# Mutating a minibinder against Nocardia BetI

The target was the HTH-type transcriptional regulator BetI from Nocardia: MDADFAERHRSVRAHALGTPRGRLIGAMVECVGARGFSTVTLTDIVGRAHVSRSTFYEHFGNKEHCFIEAVHTGVEIIRTRIAEELAHLPAEVDPRQRLATMISTFCSVVAAEPDFARLILVESLLVGDATAEFRDQAVDHFATLYRNFHDQARAVDPGIPALPDEVIALIPDAIGERTRRVLVREGAHRVPDMAPTFIEFANTVLGLAPVVARV

The starting design was a 70-residue minibinder: SFFSYYVSDFMISLLERYGSLTEEEKELILKIMQDPEYGREMFSLFLDYVSSGQTKEAKKEVLEYAREKS

This is the structural model for those sequences.
């Protein structure tokens, strides 16, 4: 394992506290996690971030703008950690192993970042249409990854059937909604327990045999 | 975003694993990463190639983007 990559990724929050913009985003995430977006005030945010209202307005036009940027940051965290774990795999690895790694990492990141996960999966749908659209765009990026994994698998085994884009796109939709329900009902720490089920589901839809099914 | 400095370090470190970067190439990447729009686009491009397993293409495509926007 590359300790430099993992260490830098794990310290993201600590270094972010060194800038006013980073402290404001962190404060937004924490305040929303504690009370929901509708009740969070600018006073709450700037007080938690230890900056002035003037400093807030240097970075964001309003509370909603700050929230949207916090959603974007959370999506960047998820995508970056997935890319990091995939980059540790050999270049020639079976696409099914890449799929399993992506899904397992997604579940682990949700558990490691419960406030960002709640902000992305729950609060973004409640704040407004523009914020919900950012969440949907993030899900579409995952659909592209599933298409790429499916294409790679079909290049090796042409017997795997082609699928319409809309069928492949259902995979991240289903996993995202199931994750939201587990997060809300049981807590983010329970989401990793779903990874085997999500992997089996994705393999089934894509017409793939499980990589590790035969011991 | 507050995340941009960390993602710059991640991107440069990983690109060096795919092939060396000159100091000029590193400076160019860092310059583009400071632009709010171009930096976000370049990082998203990087993530797409890495996540898709196109690691050999990632360096070439990031540098081409950075040179075009510089």
């Amino acid at each position: 394992m590359d300790a430099d990559f993992a260490e830098r990724h794990r310290s993201v929050r600590a270094h972010a506290l060194g800038t006013p913009r980073g402290r404001l985003i962190g404060a937004m995430v924490e305040c929303v996690g504690a009370r929901g977006f509708s009740t969070v005030t600018l006073t709450d945010i700037v007080g938690r971030a230890h900056v002035s209202r003037s400093t807030f307005y240097e970075h964001f036009g309003n509370k909603e703008h700050c929230f949207i940027e916090a959603v974007h940051t959370g999506v960047e965290i998820i995508r970056t950690r997935i890319a990091e774990e995939l980059a540790h795999l050999p270049a020639e690895v079976d696409p099914r192993q890449r799929l399993a790694t992506m899904i397992s990492t997604f579940c682990s990141v949700v558990a490691a970042e419960p406030d960002f996960a709640r902000l992305i999966l729950v609060e973004s749908l409640l704040v407004g249409d523009a914020t919900a659209e950012f969440r949907d765009q993030a899900v579409d990026h995952f659909a592209t990854l599933y298409r790429n994994f499916h294409d790679q698998a079909r290049a090796v085994d042409p017997g795997i059937p082609a699928l319409p884009d809309e069928v492949i796109a259902l995979i991240p939709d289903a996993i995202g909604e199931r994750t939201r329900r587990v997060l809300v009902r049981e807590g983010a720490h329970r989401v990793p327990d779903m990874a085997p089920t999500f992997i089996e589901f994705a393999n089934t839809v894509l017409g793939l045999a499980p990589v590790v099914a035969r011991v | 975003s507050f995340f941009s400095y960390y993602v710059s370090d991640f991107m440069i470190s990983l690109l060096e694993r795919y092939g060396s970067l000159t100091e000029e190439e590193k400076e160019l990447i860092l310059k583009i990463m400071q632009d709010p729009e171009y930096g976000r686009e370049m990082f998203s491009l990087f993530l797409d190639y890495v996540s898709s397993g196109q690691t050999k293409e990632a360096k070439k495509e990031v540098l081409e983007y950075a040179r075009e926007k510089s």

The site was almost entirely helical. Its central stretch, from target E69 to A87, mixed charged side chains with small or nonpolar ones, flanked by V12 through R21 and by H141 through Q152. The binder approached with its N-terminal loop and helices 1 and 3.

Nothing was measured in a lab: all structures and outcomes came from computation. Each mutant was compared with the template, meaning the best design up to that point.

## 1. F3L, Y6H, R40H, S44A

With these mutations, the modelled interface deteriorated sharply. In the template, binder F3 had rested on target E76 and I77, and Y6 on V12 and H15. Binder R40 had formed a salt bridge with target E69, and S44 a hydrogen bond with R79. The mutant could not be placed reliably, and no single change could be blamed.

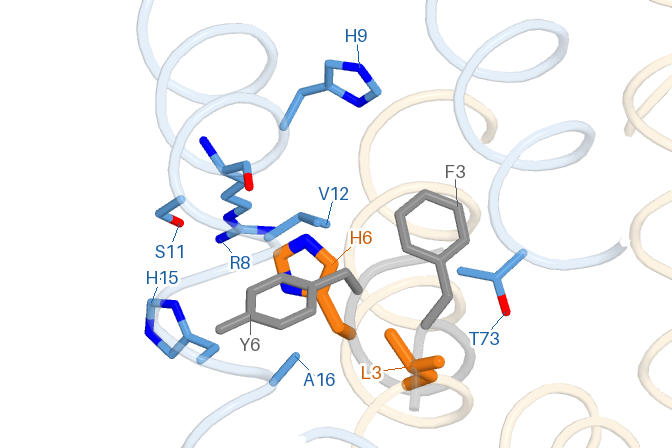
Y6H and F3L overlaid on the template's pose near target V12, H15 and A16, with old side chains gray, new ones orange and target residues blue. Only one of the repeated predictions is pictured each time, with dashes for its possible hydrogen bonds; the discussion ignores those that don't recur across predictions.

## 2. S1M, D9N, R17K, K56E

This set was computed to be neutral, and the template stayed. Binder positions 1 and 17 only grazed the target before and after, while 9 and 56 made no lasting contact, which probably explains the tolerance.

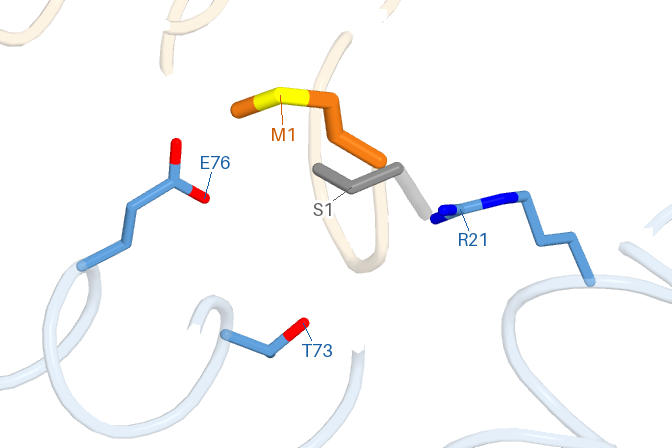
S1M beside target R21, T73 and E76.

## 3. D9T, D48P

The pair was computed to be strongly unfavorable, leaving no trustworthy pose. Binder D9 had no stable partner, but D48 had formed a salt bridge with target R79. Proline removes that charge and disrupts helical hydrogen bonding, making D48P the likelier, though untested, cause.

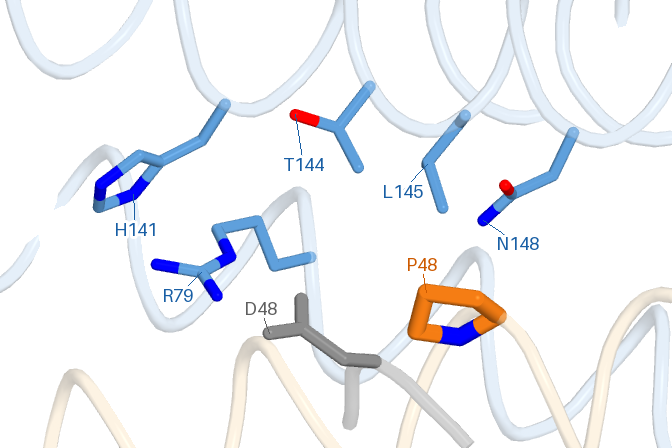
D48P near target R79, H141 and L145.

## 4. F10I

F10I alone made the modelled interface deteriorate severely. Binder F10, on helix 1, had lain across target T80, A83 and E84; with isoleucine, no dependable pose emerged. This patch seemed to need a broad ring, which a shorter, branched side chain could not supply.

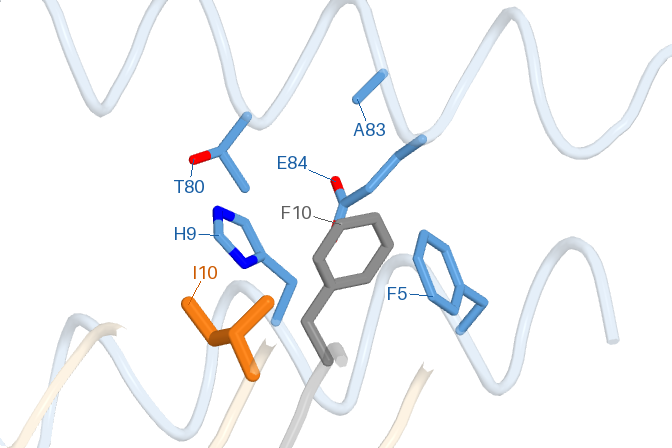
F10I with target T80, A83 and E84.

## 5. F10W, F43Y

The modelled interface improved, and this mutant became the template. Binder W10 covered the same target T80, A83 and E84 as phenylalanine had. On helix 3, F43 had simply leaned on target T80, whereas Y43 hydrogen-bonded to it. Pairing hydroxyls was a plausible benefit, but the two mutations were not tested separately.

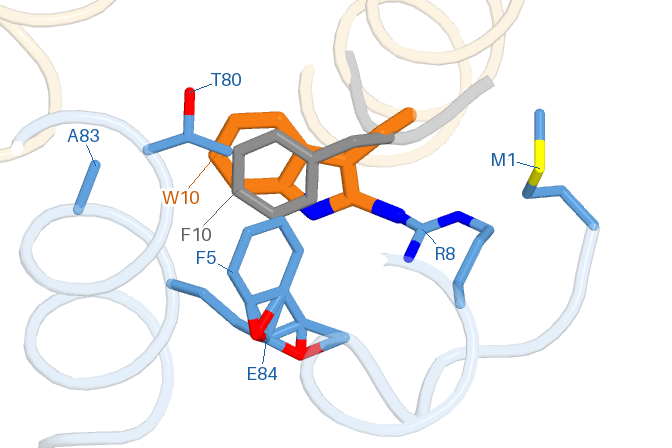
F10W with target T80, A83 and E84.

## 6. F2N, D48E

These mutations were computed to be unfavorable. Binder F2 had nestled among target A16, G22, I25 and T73, but the smaller, polar N2 lay against T19 instead. Binder E48 kept aspartate's charge yet lost its links to target R79 and H141, settling against T144. Binder F3 also left target V12. Either mutation could have been responsible.

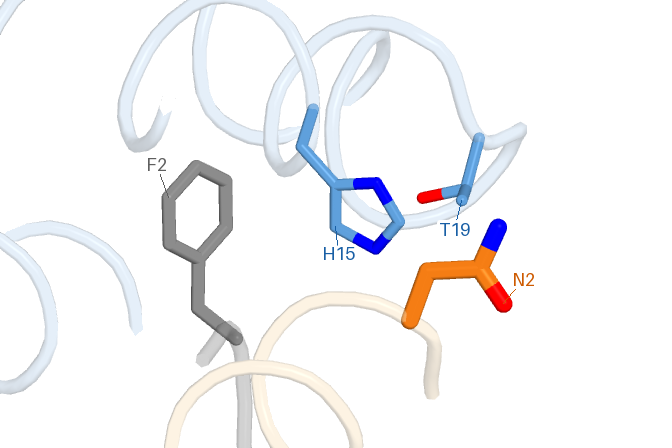
F2N near target H15 and T19, with the old binder overlaid on the new pose.

## 7. S51M

The modelled interface was essentially unchanged by S51M, which was not kept. Binder M51 retained serine's contact with target L145 and its backbone hydrogen bond to R98, while also reaching I82, A83 and L86. Methionine suited this nonpolar patch, and the contacts did not explain why it brought no gain.

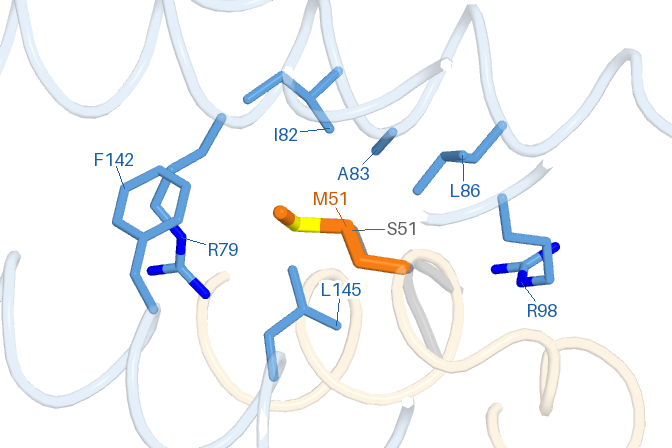
S51M among target I82, A83, L86 and L145.

## 8. S44Y

S44Y was computed to be highly unfavorable. Binder S44, on helix 3, had hydrogen-bonded to target R79 and H141. Tyrosine lost those bonds and lay against E76, R79 and F134. Its ring probably crowded a spot where a short hydroxyl side chain had fitted neatly.

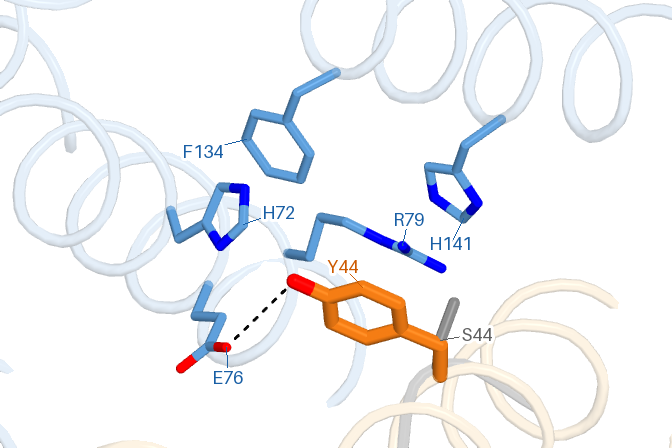
S44Y near target E76, R79, F134 and H141.

## 9. F2L, W10Q, S44T, S52H

Here the modelled interface deteriorated drastically, with no credible pose. The mutant gave up the binder's rings at 2 and 10 and both serines, including S52, which had hydrogen-bonded to target N148 and, through the backbone, Q152. Losing the ring at 10 echoed F10I, but any of these changes might have contributed.

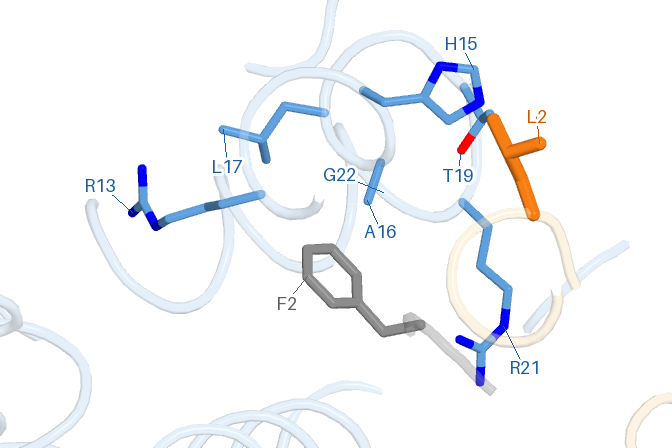
F2L overlaid on the template's pose near target A16, T19 and G22.

## 10. R17I

The modelled interface deteriorated with R17I. Neither arginine nor isoleucine at this helix 1 position of the binder held a persistent target contact, so the contacts offered no explanation.

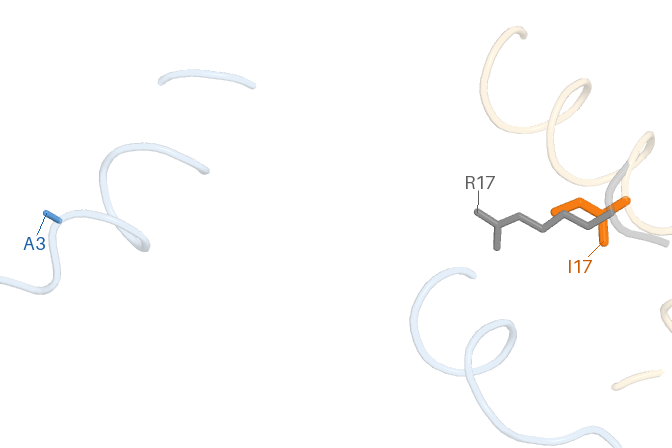
R17I shown with target A3.

## 11. F2I, Y6W, R17A, S51G

This combination was computed to be very unfavorable. Binder I2 only skimmed the area around target A16 that F2 had occupied. Binder G51 lost the backbone bond to target R98 and only brushed L145. Binder W6 kept target V12 and added T80, while A17 stayed clear. Looser packing at 2 and 51 may have outweighed anything the larger ring offered.

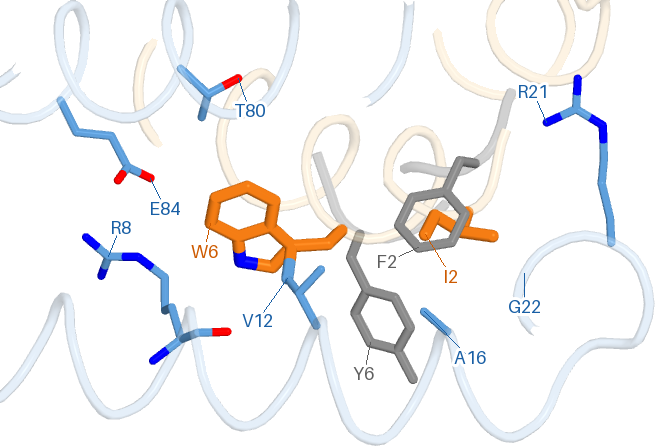
F2I and Y6W near target V12, A16, G22 and T80.

## 12. R40L

With R40L, the modelled interface deteriorated greatly. Binder R40 had formed a salt bridge with target E69, and both hydrogen-bonded to and rested on H72. Leucine merely grazed E76, and binder F2 slipped off target G22 and I25. This acidic patch apparently called for arginine's reach and positive charge.

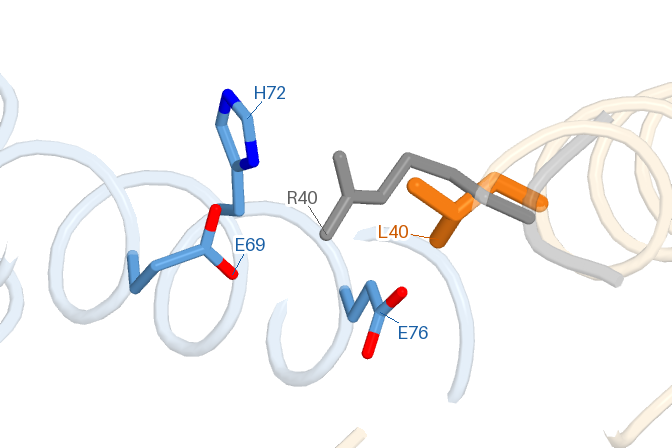
R40L beside target E69, H72 and E76.

## 13. S1E, W10Q, R17M, V50Y

These changes were computed to be strongly unfavorable, and the binder's placement became uncertain. Binder S1 and R17 had made little or no contact, but W10 and V50 had both touched target A83. Losing the ring at 10, or adding bulk at 50, could have upset that fit.

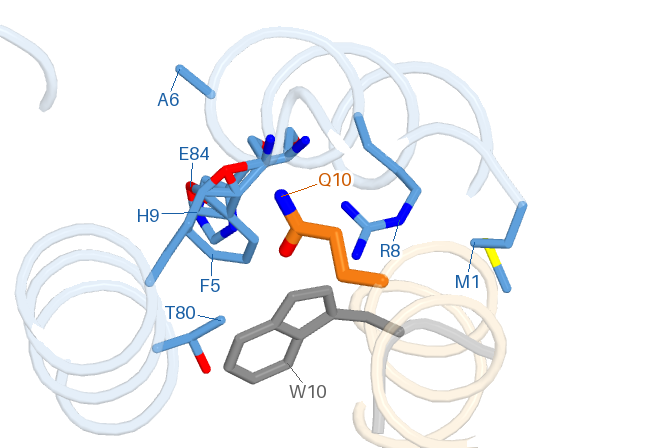
W10Q overlaid on the template's pose near target T80 and E84.

## 14. L47V

L47V was computed to be unfavorable. Binder V47 still lay against target R79, as leucine had. Elsewhere, binder R40 gained a salt bridge to target E76, and S51 lost its backbone bond to R98. These shifts gave no clear answer, though valine's shorter reach and weaker preference for helices may have mattered.

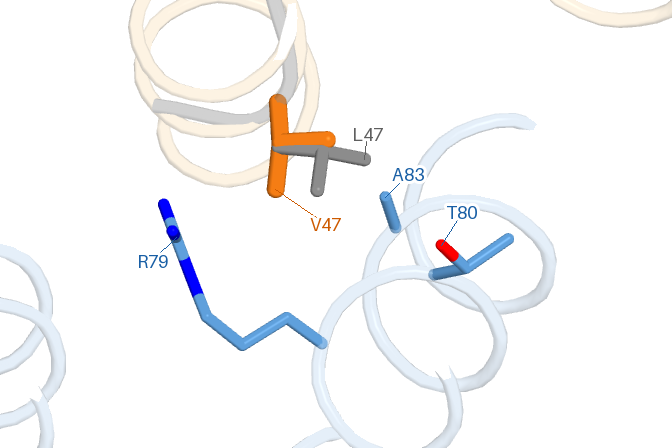
L47V with target R79, T80 and A83.

## 15. F2Y, Y6F, R17L, D48Y

The modelled interface deteriorated heavily, and no convincing pose remained. Binder F2 gained a hydroxyl in its largely nonpolar niche, Y6 lost one near target V12, and the noncontacting R17 turned hydrophobic. D48Y removed the acid that had paired with target R79 and H141, a reasonable suspect among several.

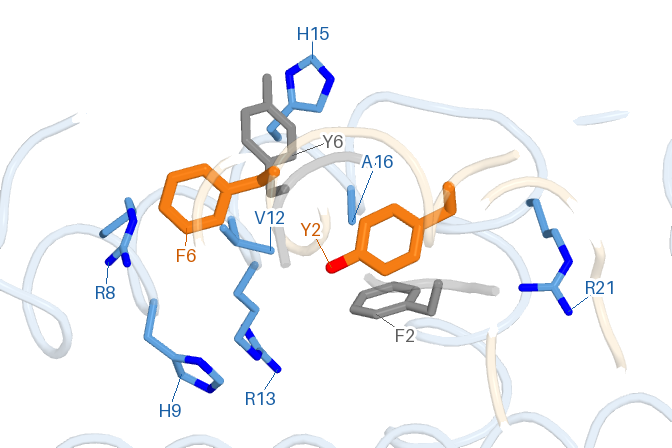
F2Y and Y6F overlaid on the template's pose near target V12, H15 and A16.

## 16. F3N

With F3N, the modelled interface improved, giving a new template. Binder F3 had sat on target V12 and I77, whereas N3 only lightly touched H15 and T19. Neighboring binder F2 left target G22 and I25 for V12, E76 and T80, so removing one ring may have let the other settle better. The backbone bond from binder S51 to target R98 disappeared too, suggesting it was dispensable.

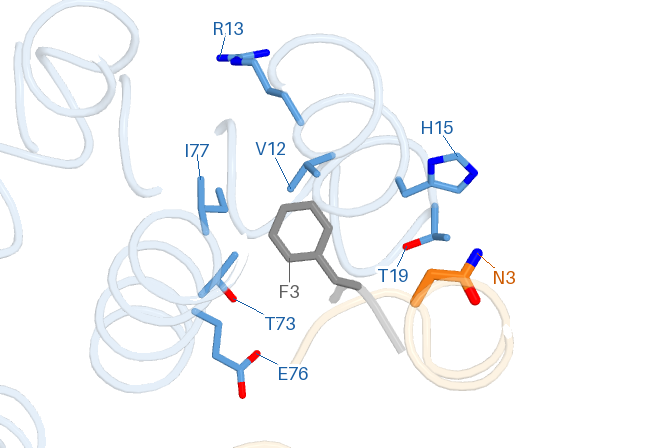
F3N near target V12, H15, T19 and I77.

## 17. W10F, R17K, Q54M, T55Y

This set was computed to be favorable and was carried forward. Binder F10 regained target T80, which W10 no longer covered in this template, and kept A83 and E84. Binder K17, like arginine, just brushed target A87. Binder M54 gave up glutamine's hydrogen bond to target N148, while Y55 newly grazed L86 and A87. No one mutation could be credited.

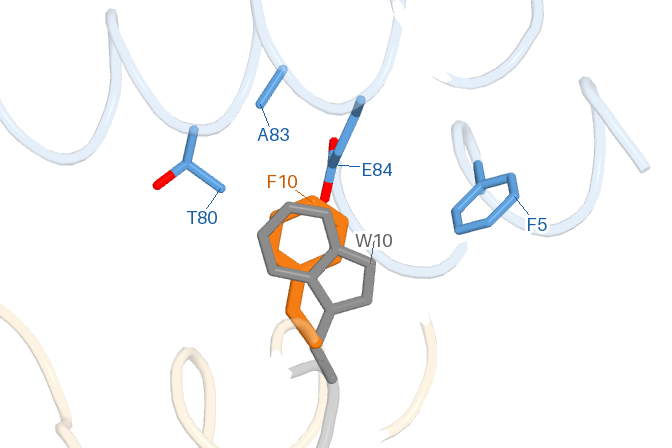
W10F with target T80, A83 and E84.

## What the predictions favor

Mutant 17 was the best design overall: SFNSYYVSDFMISLLEKYGSLTEEEKELILKIMQDPEYGREMYSLFLDYVSSGMYKEAKKEVLEYAREKS

It carried F3N, R17K, F43Y, Q54M and T55Y, with position 10 back at phenylalanine. Its modelled interface was much improved over the start and was predicted with confidence.

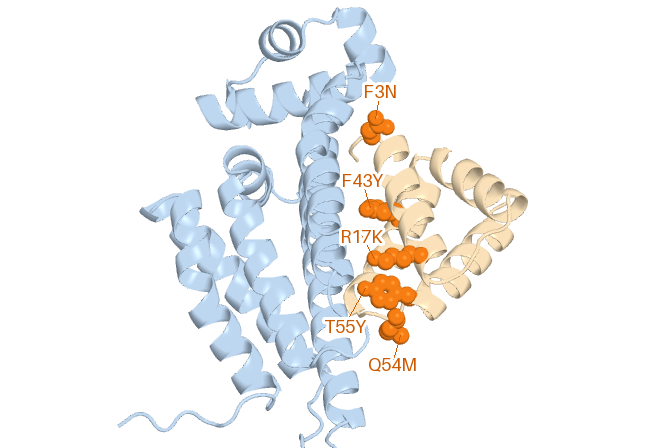
The final complex, with the target pale blue, the binder pale orange and side chains that differ from the start as orange spheres.

The predictions favored a polar core on binder helix 3: arginine at 40 for target E69, H72 and E76, and a small serine at 44 for R79 and H141. Leucine at 47 was preferred to valine against target R79. Aspartate at 48 also paired with target R79 and H141, and tyrosine at 43 hydrogen-bonded to T80, though neither was tested alone.

On helix 1, they favored an aromatic ring at binder position 10, over target T80, A83 and E84. The N-terminal loop did best with phenylalanine at 2, against target V12, A16, E76 and I77, and a small polar neighbor at 3. Binder Y6 on target V12 and H15, and S52 on N148 and Q152, held the edges.

The clearest changes to avoid were leucine at binder position 40, a bulky ring at 44, and isoleucine at 10 or 17. Extra hydrophobic contact was no guarantee of a predicted gain: methionine at 51 changed little, while removing the ring at 3 helped.